The starting design was a 122-residue nanobody (VHH) that sat across β-strands, an adjoining loop and a helix of its target, a dinitrogenase iron-molybdenum cofactor biosynthesis domain-containing protein from Archaeoglobus fulgidus. All structures and outcomes described here were computed, and none was confirmed by experiment.

Target sequence: MRVAMPILDQKDGLRVAPHFGKARRFYILDLESGKSSVVEIPEAEKGRGRMIAEILREKGVSVVVCRNIGEGALERLKEAGIEVRKTDKSNPDDAVEDLRV

Starting sequence: QVQLQESGGGLVQAGDSLRLSCTTSGSTSRNIIMGWFRQAPGEEREFGASILGDRIIYYADSVKGRFTISRDNAKNTVYLQMNSLKAEDTAVYYCAAKELNIASYNSRYKYWGQGTQVTVSS

Residues are numbered sequentially along each chain, without an antibody numbering scheme. The binder's Ile33 in CDR1 and Leu52 and Ile56 in CDR2 covered a hydrophobic patch formed by target Val3, Leu29, Leu31, Val96 and Leu99. On one side, binder Arg30 formed salt bridges with Asp94 and Glu97 of the target helix. On the other, CDR3 hydrogen-bonded to the target strand carrying Gly34 and Ser36. Each design was made from, and compared with, the best so far, termed the baseline.

The first design combined Arg30→Tyr, Ser50→Ala and Ile56→Thr, and the modelled interface deteriorated sharply. No reliable pose emerged. Tyrosine lacks the charge behind Arg30's salt bridges, alanine lacks the hydroxyl that Ser50 offered to the backbone of target Leu31, and threonine is less hydrophobic than the isoleucine that lay against target Val3 and Leu99. Any of these could have contributed.

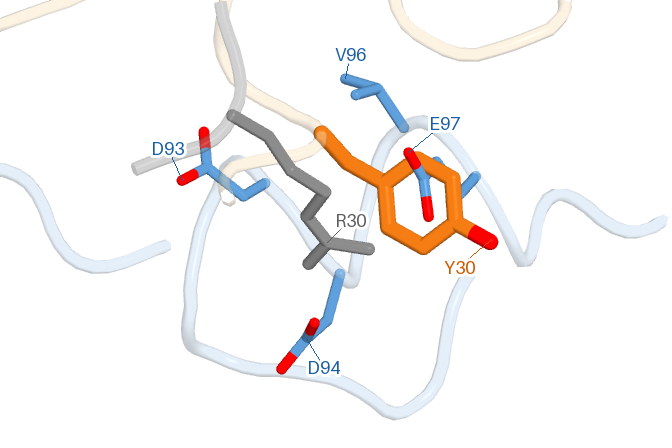
Arg30→Tyr overlaid on the baseline pose near target Asp93, Asp94 and Glu97, with the old side chain gray, the new one orange and target residues blue. In every panel, a dashed line is a polar contact in that particular model; the text goes by what most predictions agree on, which may be fewer bonds.

Tyr58→Asp with Arg108→Gly was predicted to improve binding. Asp58 kept the tyrosine's contacts with target Met1 and Leu31 and added a hydrogen bond to the Met1 backbone, although packing against target Glu32 gave way to a close approach of like charges. Position 108 only grazed the target before and after. Binder Lys98 gained contact with target Leu29, while it and Ser104 lost hydrogen bonds to target Ser36. The effects of the two substitutions could not be separated, and both entered the baseline.

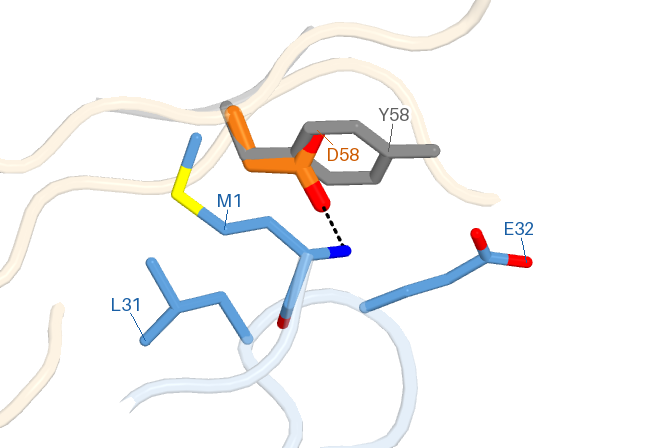
Tyr58→Asp beside target Met1, Leu31 and Glu32.

Ile56→Val, Lys98→Arg and Ala103→Ser together left the modelled interface essentially unchanged and were not kept. Arg98 exchanged the lysine's contact with target Leu29 for hydrogen bonds to target Tyr27 and Ser36, whereas the shorter Val56 drew away from target Val3 and Leu99. A polar gain may have offset a hydrophobic loss. Position 103 made no lasting contact in either form.

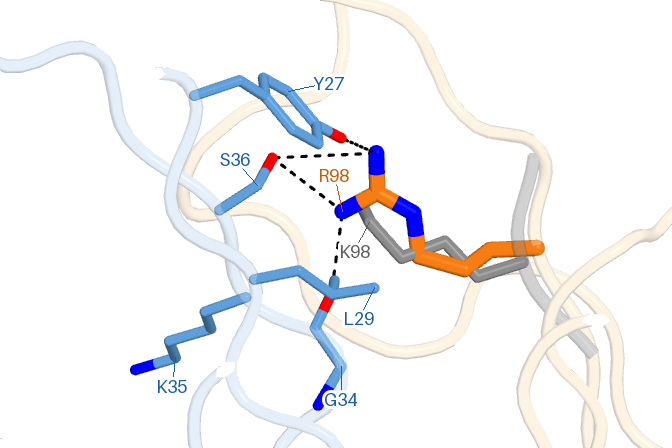
Lys98→Arg with target Tyr27, Leu29, Gly34 and Ser36.

Pairing Leu52→Ile with Leu100→Tyr was predicted to impair binding severely. Ile52 still met target Leu31 and Val96 but no longer reached Val3 or Leu29. Tyr100 spread over target Met5, Tyr27, Leu29 and Pro92, where leucine had rested only on Pro92. The β-branched isoleucine may have fitted the patch poorly, or the tyrosine hydroxyl may have been costly to bury.

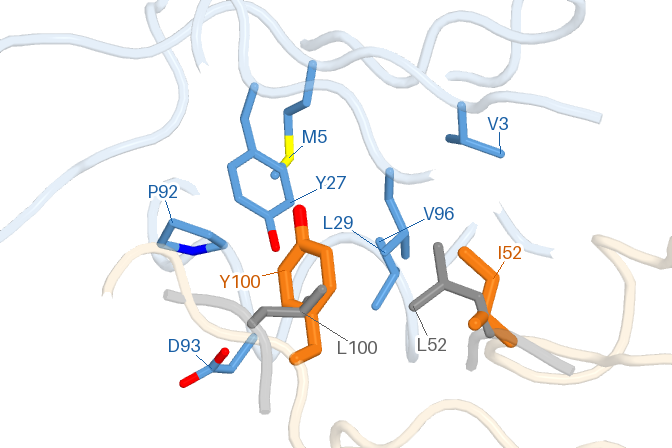
Leu100→Tyr and Leu52→Ile among target Val3, Met5, Tyr27, Leu29, Pro92 and Val96.

With Ile33→Val, Gly53→Ser and Leu100→Phe, predicted binding stayed about the same, and the baseline stood. Phe100 covered a broad hydrophobic surface including target Met5, Tyr27 and Leu29, and Ser53 hydrogen-bonded to the backbone of target Val96. However, Val33 withdrew from target Leu29, and binder Leu52 lost its packing against target Val3, Leu29 and Leu31. The new contacts apparently came at the expense of existing ones.

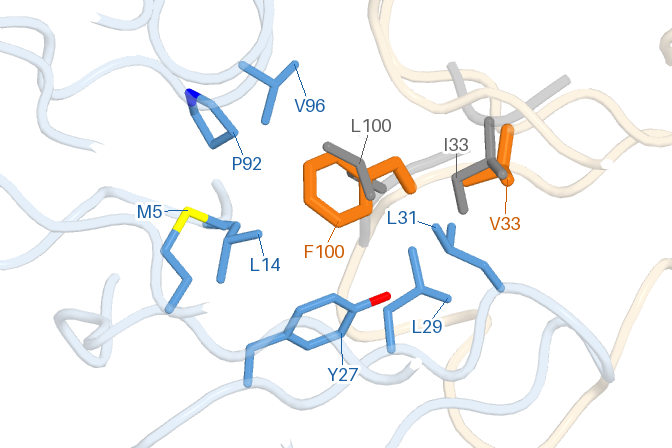
Leu100→Phe and Ile33→Val near target Met5, Tyr27, Leu29, Leu31 and Pro92.

The next design carried Ile33→Met, Ser50→Gln and Asn106→Asp, and its modelled interface deteriorated greatly. It could not be placed with confidence. In the baseline, Ile33 touched target Leu29 and Ser50 bonded to the backbone of target Leu31, so longer side chains may have crowded this region. Asn106 had paired with target Ser36 through backbone atoms, which aspartate retains, though with an added negative charge.

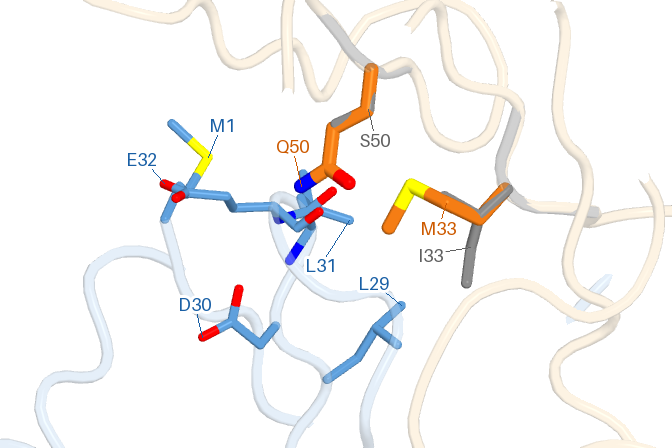
Ser50→Gln and Ile33→Met overlaid on the baseline pose near target Leu29, Asp30, Leu31 and Glu32.

Ser29→Phe, Asn101→Ser and Ile102→Pro had no appreciable effect on predicted binding and were set aside. Binder position 29 had no stable contact, and position 101 remained marginal. Pro102 kept the isoleucine's contact with target Leu14 but traded target Ile7 and Val38 for Gly13, suggesting that this edge of the site accepted different nonpolar shapes.

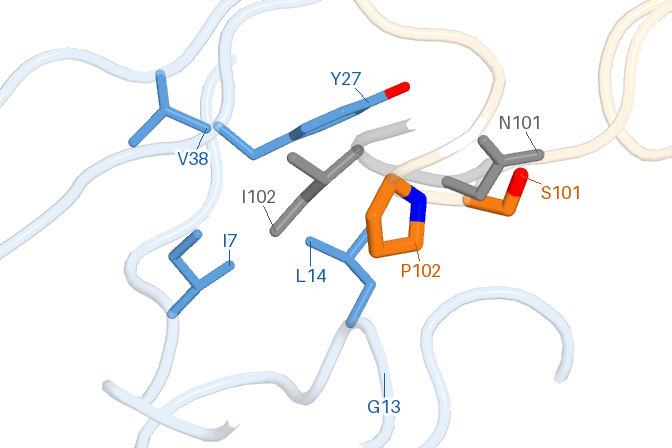
Ile102→Pro and Asn101→Ser with target Ile7, Gly13, Leu14, Tyr27 and Val38.

Gly53→Thr, Leu100→Gly and Ile102→Gln were predicted to impair binding heavily. Without a dependable pose, only the former contacts offered clues. Glycine removed the side chain that had rested on target Pro92, and glutamine put a polar group where Ile102 had met target Ile7, Leu14 and Val38. Thr53 also added bulk beside the target helix. Lost hydrophobic contact in CDR3 was one plausible cause.

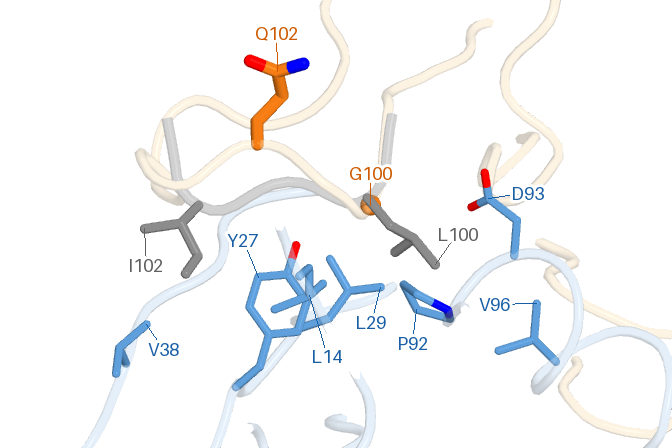
Ile102→Gln and Leu100→Gly overlaid on the baseline pose near target Leu14, Tyr27, Val38 and Pro92.

After Ile56→Thr, Asp58→Ile and Tyr105→His, the modelled interface deteriorated markedly. Thr56 gained a hydrogen bond to target Arg85 but lost target Val3, as did binder Leu52. Ile58 removed the like-charge pairing with target Glu32 along with the bond to the target Met1 backbone. His105 only brushed the strand where tyrosine had lain against target Ser37, and binder Leu100 left target Pro92. Loosening at several points probably outweighed the new bond.

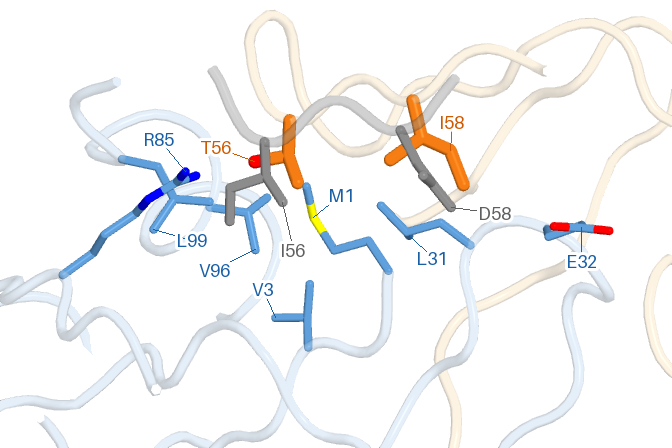
Ile56→Thr and Asp58→Ile with target Met1, Val3, Leu31, Glu32, Arg85 and Leu99.

For Leu52→Trp with Gly108→Thr, the prediction was a large impairment of binding. No trustworthy pose was obtained. Leu52 had been nestled among target Val3, Leu29, Leu31 and Val96, where an indole ring was probably too large. Position 108 had scarcely met the target, but replacing its glycine could also have altered the CDR3 conformation.

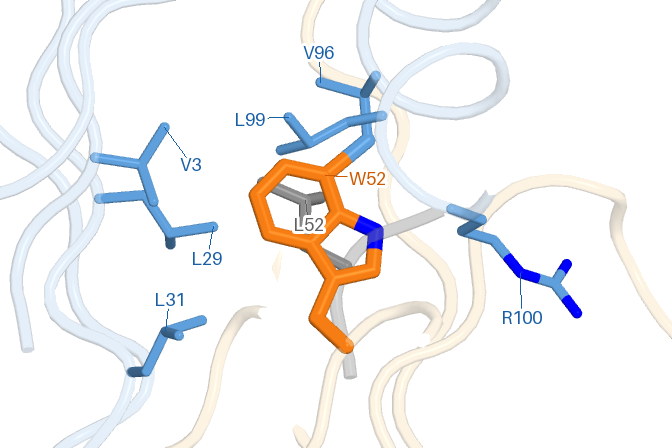
Leu52→Trp among target Val3, Leu29, Leu31, Val96 and Leu99.

Ile33→Leu, Asp54→Ser and Ile57→Thr improved the modelled interface, and all three were carried forward. Leu33 reached both target Leu29 and Leu31, where the baseline isoleucine had engaged only Leu29. Asp54 had made little contact with target Glu97, whereas Ser54 hydrogen-bonded to it through both backbone and side chain, consistent with a neutral donor suiting this acidic helix. Position 57 stayed peripheral. The gain came despite lost packing by binder Ile56 and Leu100 and the approach of binder Arg55 to the like-charged target Arg85.

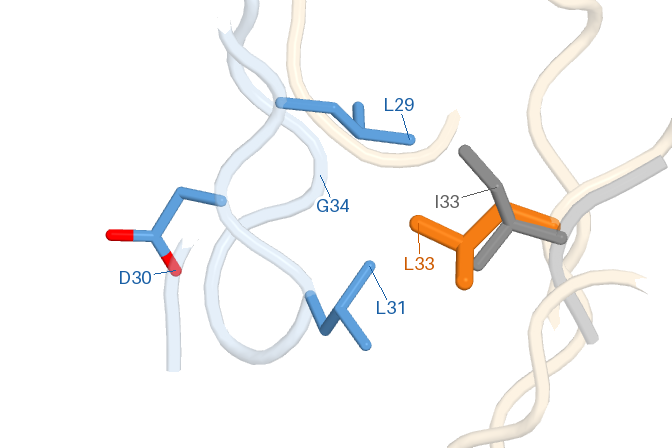
Ile33→Leu beside target Leu29, Asp30, Leu31 and Gly34.

Leu100→Met, Asn101→Asp and Ile102→Leu made little difference to predicted binding and were not adopted. Leu100 had only skimmed the target in this baseline, while Met100 contacted target Met5, Tyr27, Leu29, Pro92 and Val96. Leu102 preserved the contact with target Leu14, and Asp101 remained marginal. The contacts did not explain why the extra packing brought no benefit.

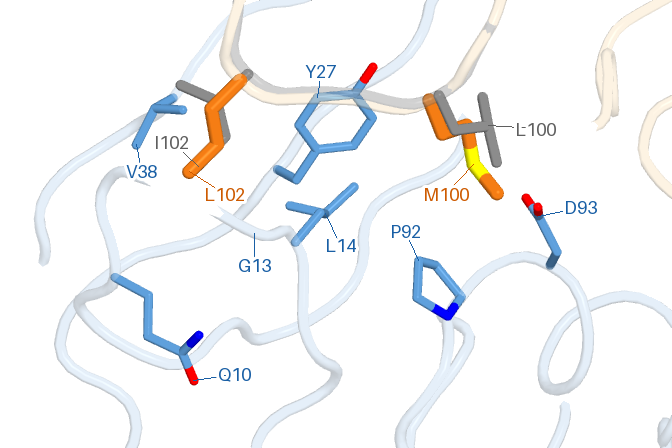
Leu100→Met and Ile102→Leu near target Leu14, Tyr27, Val38 and Pro92.

With Ser54→Lys, Ile102→Pro and Ala103→Ser, the modelled interface held level, so the baseline was retained. Lys54 gave up the hydrogen bonds to target Glu97, Pro102 again lay against target Gly13 and Leu14, and Ser103 found no steady partner. Binder Leu100 and Tyr105 both gained contact with target Tyr27, perhaps in compensation. The Ser54 bonds thus seemed dispensable in this setting.

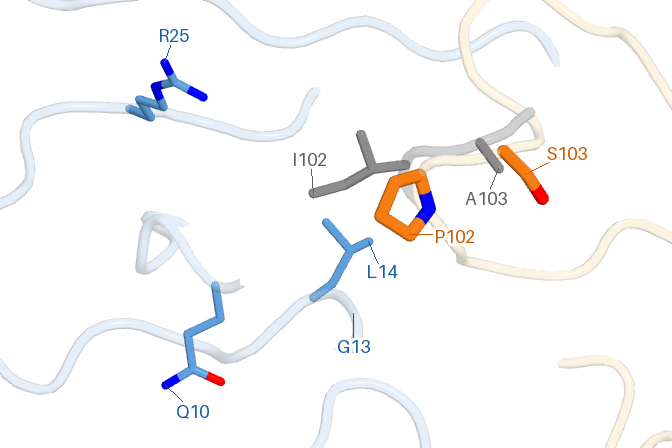
Ile102→Pro and Ala103→Ser near target Gln10, Gly13, Leu14 and Arg25.

Ser54→Thr together with Asn106→Arg was predicted to impair binding drastically. The binder's placement became uncertain. Threonine added a branch where serine had bonded to target Glu97, and arginine brought bulk and charge to a residue whose backbone had paired with target Ser36. Both could in principle have kept those bonds, so the old contacts left the cause open.

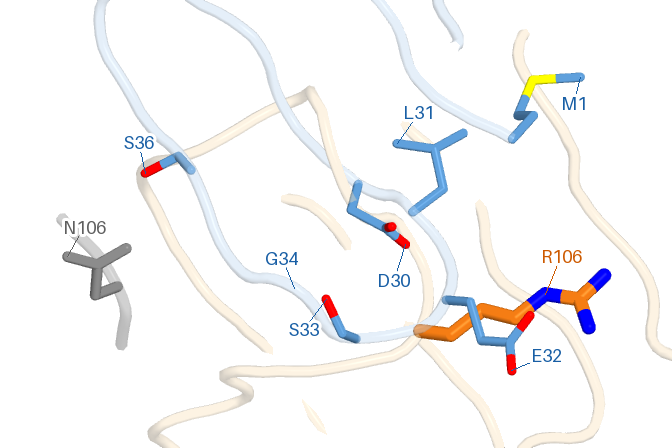
Asn106→Arg overlaid on the baseline pose near target Glu32, Ser33, Gly34 and Ser36.

Leu33→Pro and Ser54→Asp caused a steep deterioration of the modelled interface, leaving no credible pose. Proline would be expected to lose the leucine's reach to target Leu29 and Leu31 and might distort the binder backbone. Aspartate returned a negative charge to the vicinity of target Glu97. Because earlier baselines had accommodated Asp54, proline was the likelier cause, although it was not tested alone.

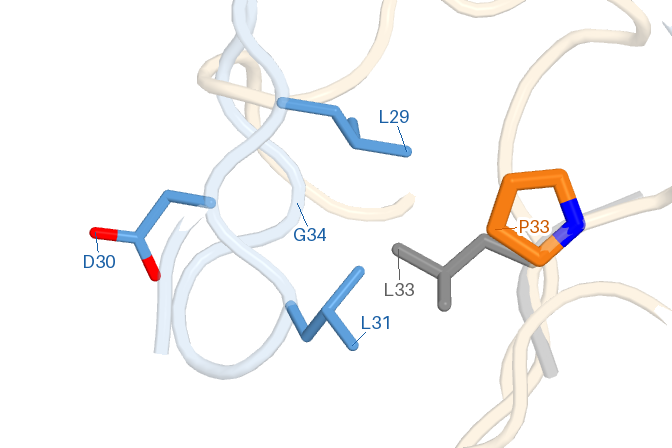
Leu33→Pro overlaid on the baseline pose near target Leu29, Asp30, Leu31 and Gly34.

A design bearing Asp58→Ser, Lys98→Arg and Asn101→Lys was predicted to improve binding and became the baseline. Ser58 lost the bond to the target Met1 backbone but still touched Met1 and Leu31, without placing a negative charge beside target Glu32. Arg98 kept the lysine's contacts with target Leu29 and Gly34 and added hydrogen bonds to Tyr27 and Ser36, as the several donors of a guanidinium group allow. Lys101 bonded to target Tyr27 through its backbone. Binder Leu100 and Tyr105 regained contact with target Pro92 and Ser37 respectively, while Asn106 lost its backbone pairing. No single substitution could be credited.

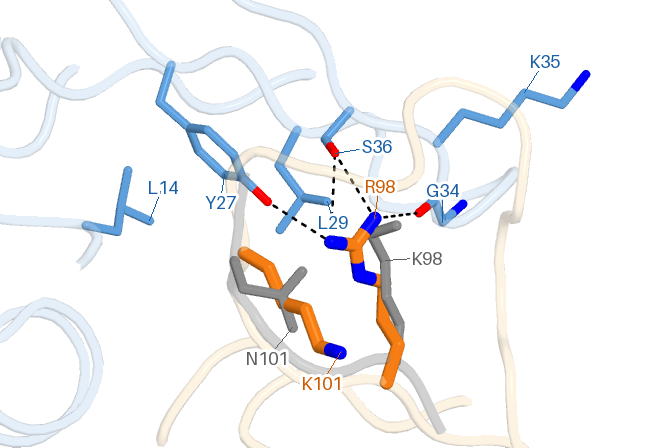
Lys98→Arg and Asn101→Lys with target Tyr27, Leu29, Gly34 and Ser36.

On introduction of Ser50→Thr, Arg55→Tyr and Arg98→Thr, the modelled interface deteriorated. The short Thr98 kept none of the arginine's contacts with the target strands. Thr50 and Tyr55 lay against target Leu31 and Leu99 respectively, but no longer hydrogen-bonded to their backbones, and binder Ser58 lost touch with target Leu31. These losses presumably outweighed removing the positive charge near target Arg85.

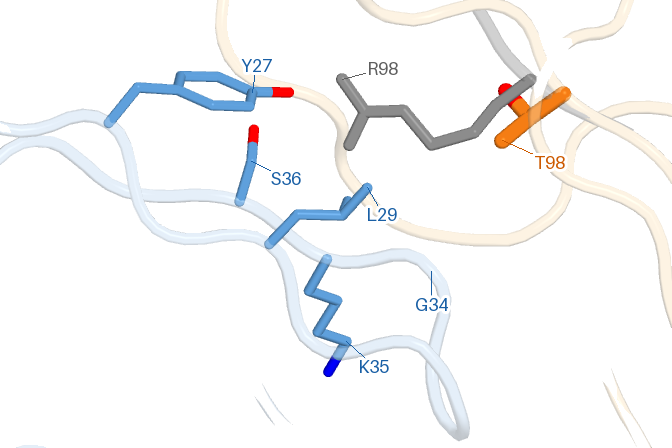
Arg98→Thr with target Tyr27, Leu29, Gly34 and Ser36.

The best design overall therefore differed from the start by Ile33→Leu, Asp54→Ser, Ile57→Thr, Tyr58→Ser, Lys98→Arg, Asn101→Lys and Arg108→Gly. Its interface was modelled with confidence, and its predicted binding was far better than that of the starting design.

Final sequence: QVQLQESGGGLVQAGDSLRLSCTTSGSTSRNILMGWFRQAPGEEREFGASILGSRITSYADSVKGRFTISRDNAKNTVYLQMNSLKAEDTAVYYCAARELKIASYNSGYKYWGQGTQVTVSS

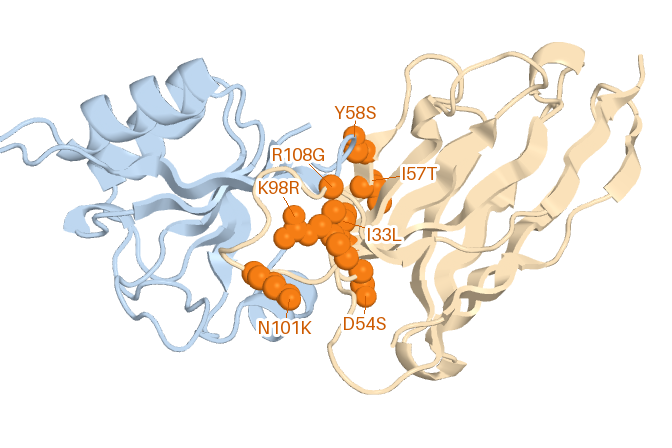
The final complex, with the target pale blue, the binder pale orange and side chains that differ from the start as orange spheres.

Because substitutions were always made in groups, preferences at single positions remained inferences. At the centre, the predictions favored medium-sized aliphatic side chains, binder Leu33, Leu52 and Ile56, over the patch formed by target Val3, Leu29, Leu31, Val96 and Leu99. Around it they favored hydrogen-bond donors: binder Ser50 and Tyr109 toward the backbone of target Leu31, and a long Arg98 toward target Tyr27, Gly34 and Ser36. Near the target's acidic residues, the preferred design had Arg30 and small neutral serines at positions 54 and 58. Nonpolar residues at binder positions 100 and 102, with Tyr105, completed the CDR3 contact, although designs that enlarged position 100 brought no net gain. The predictions argued against reshaping Leu52, placing proline at binder position 33 or threonine at 56, replacing Ser50 or Asn106, shortening Arg98 to threonine, and stripping CDR3 of its hydrophobic side chains.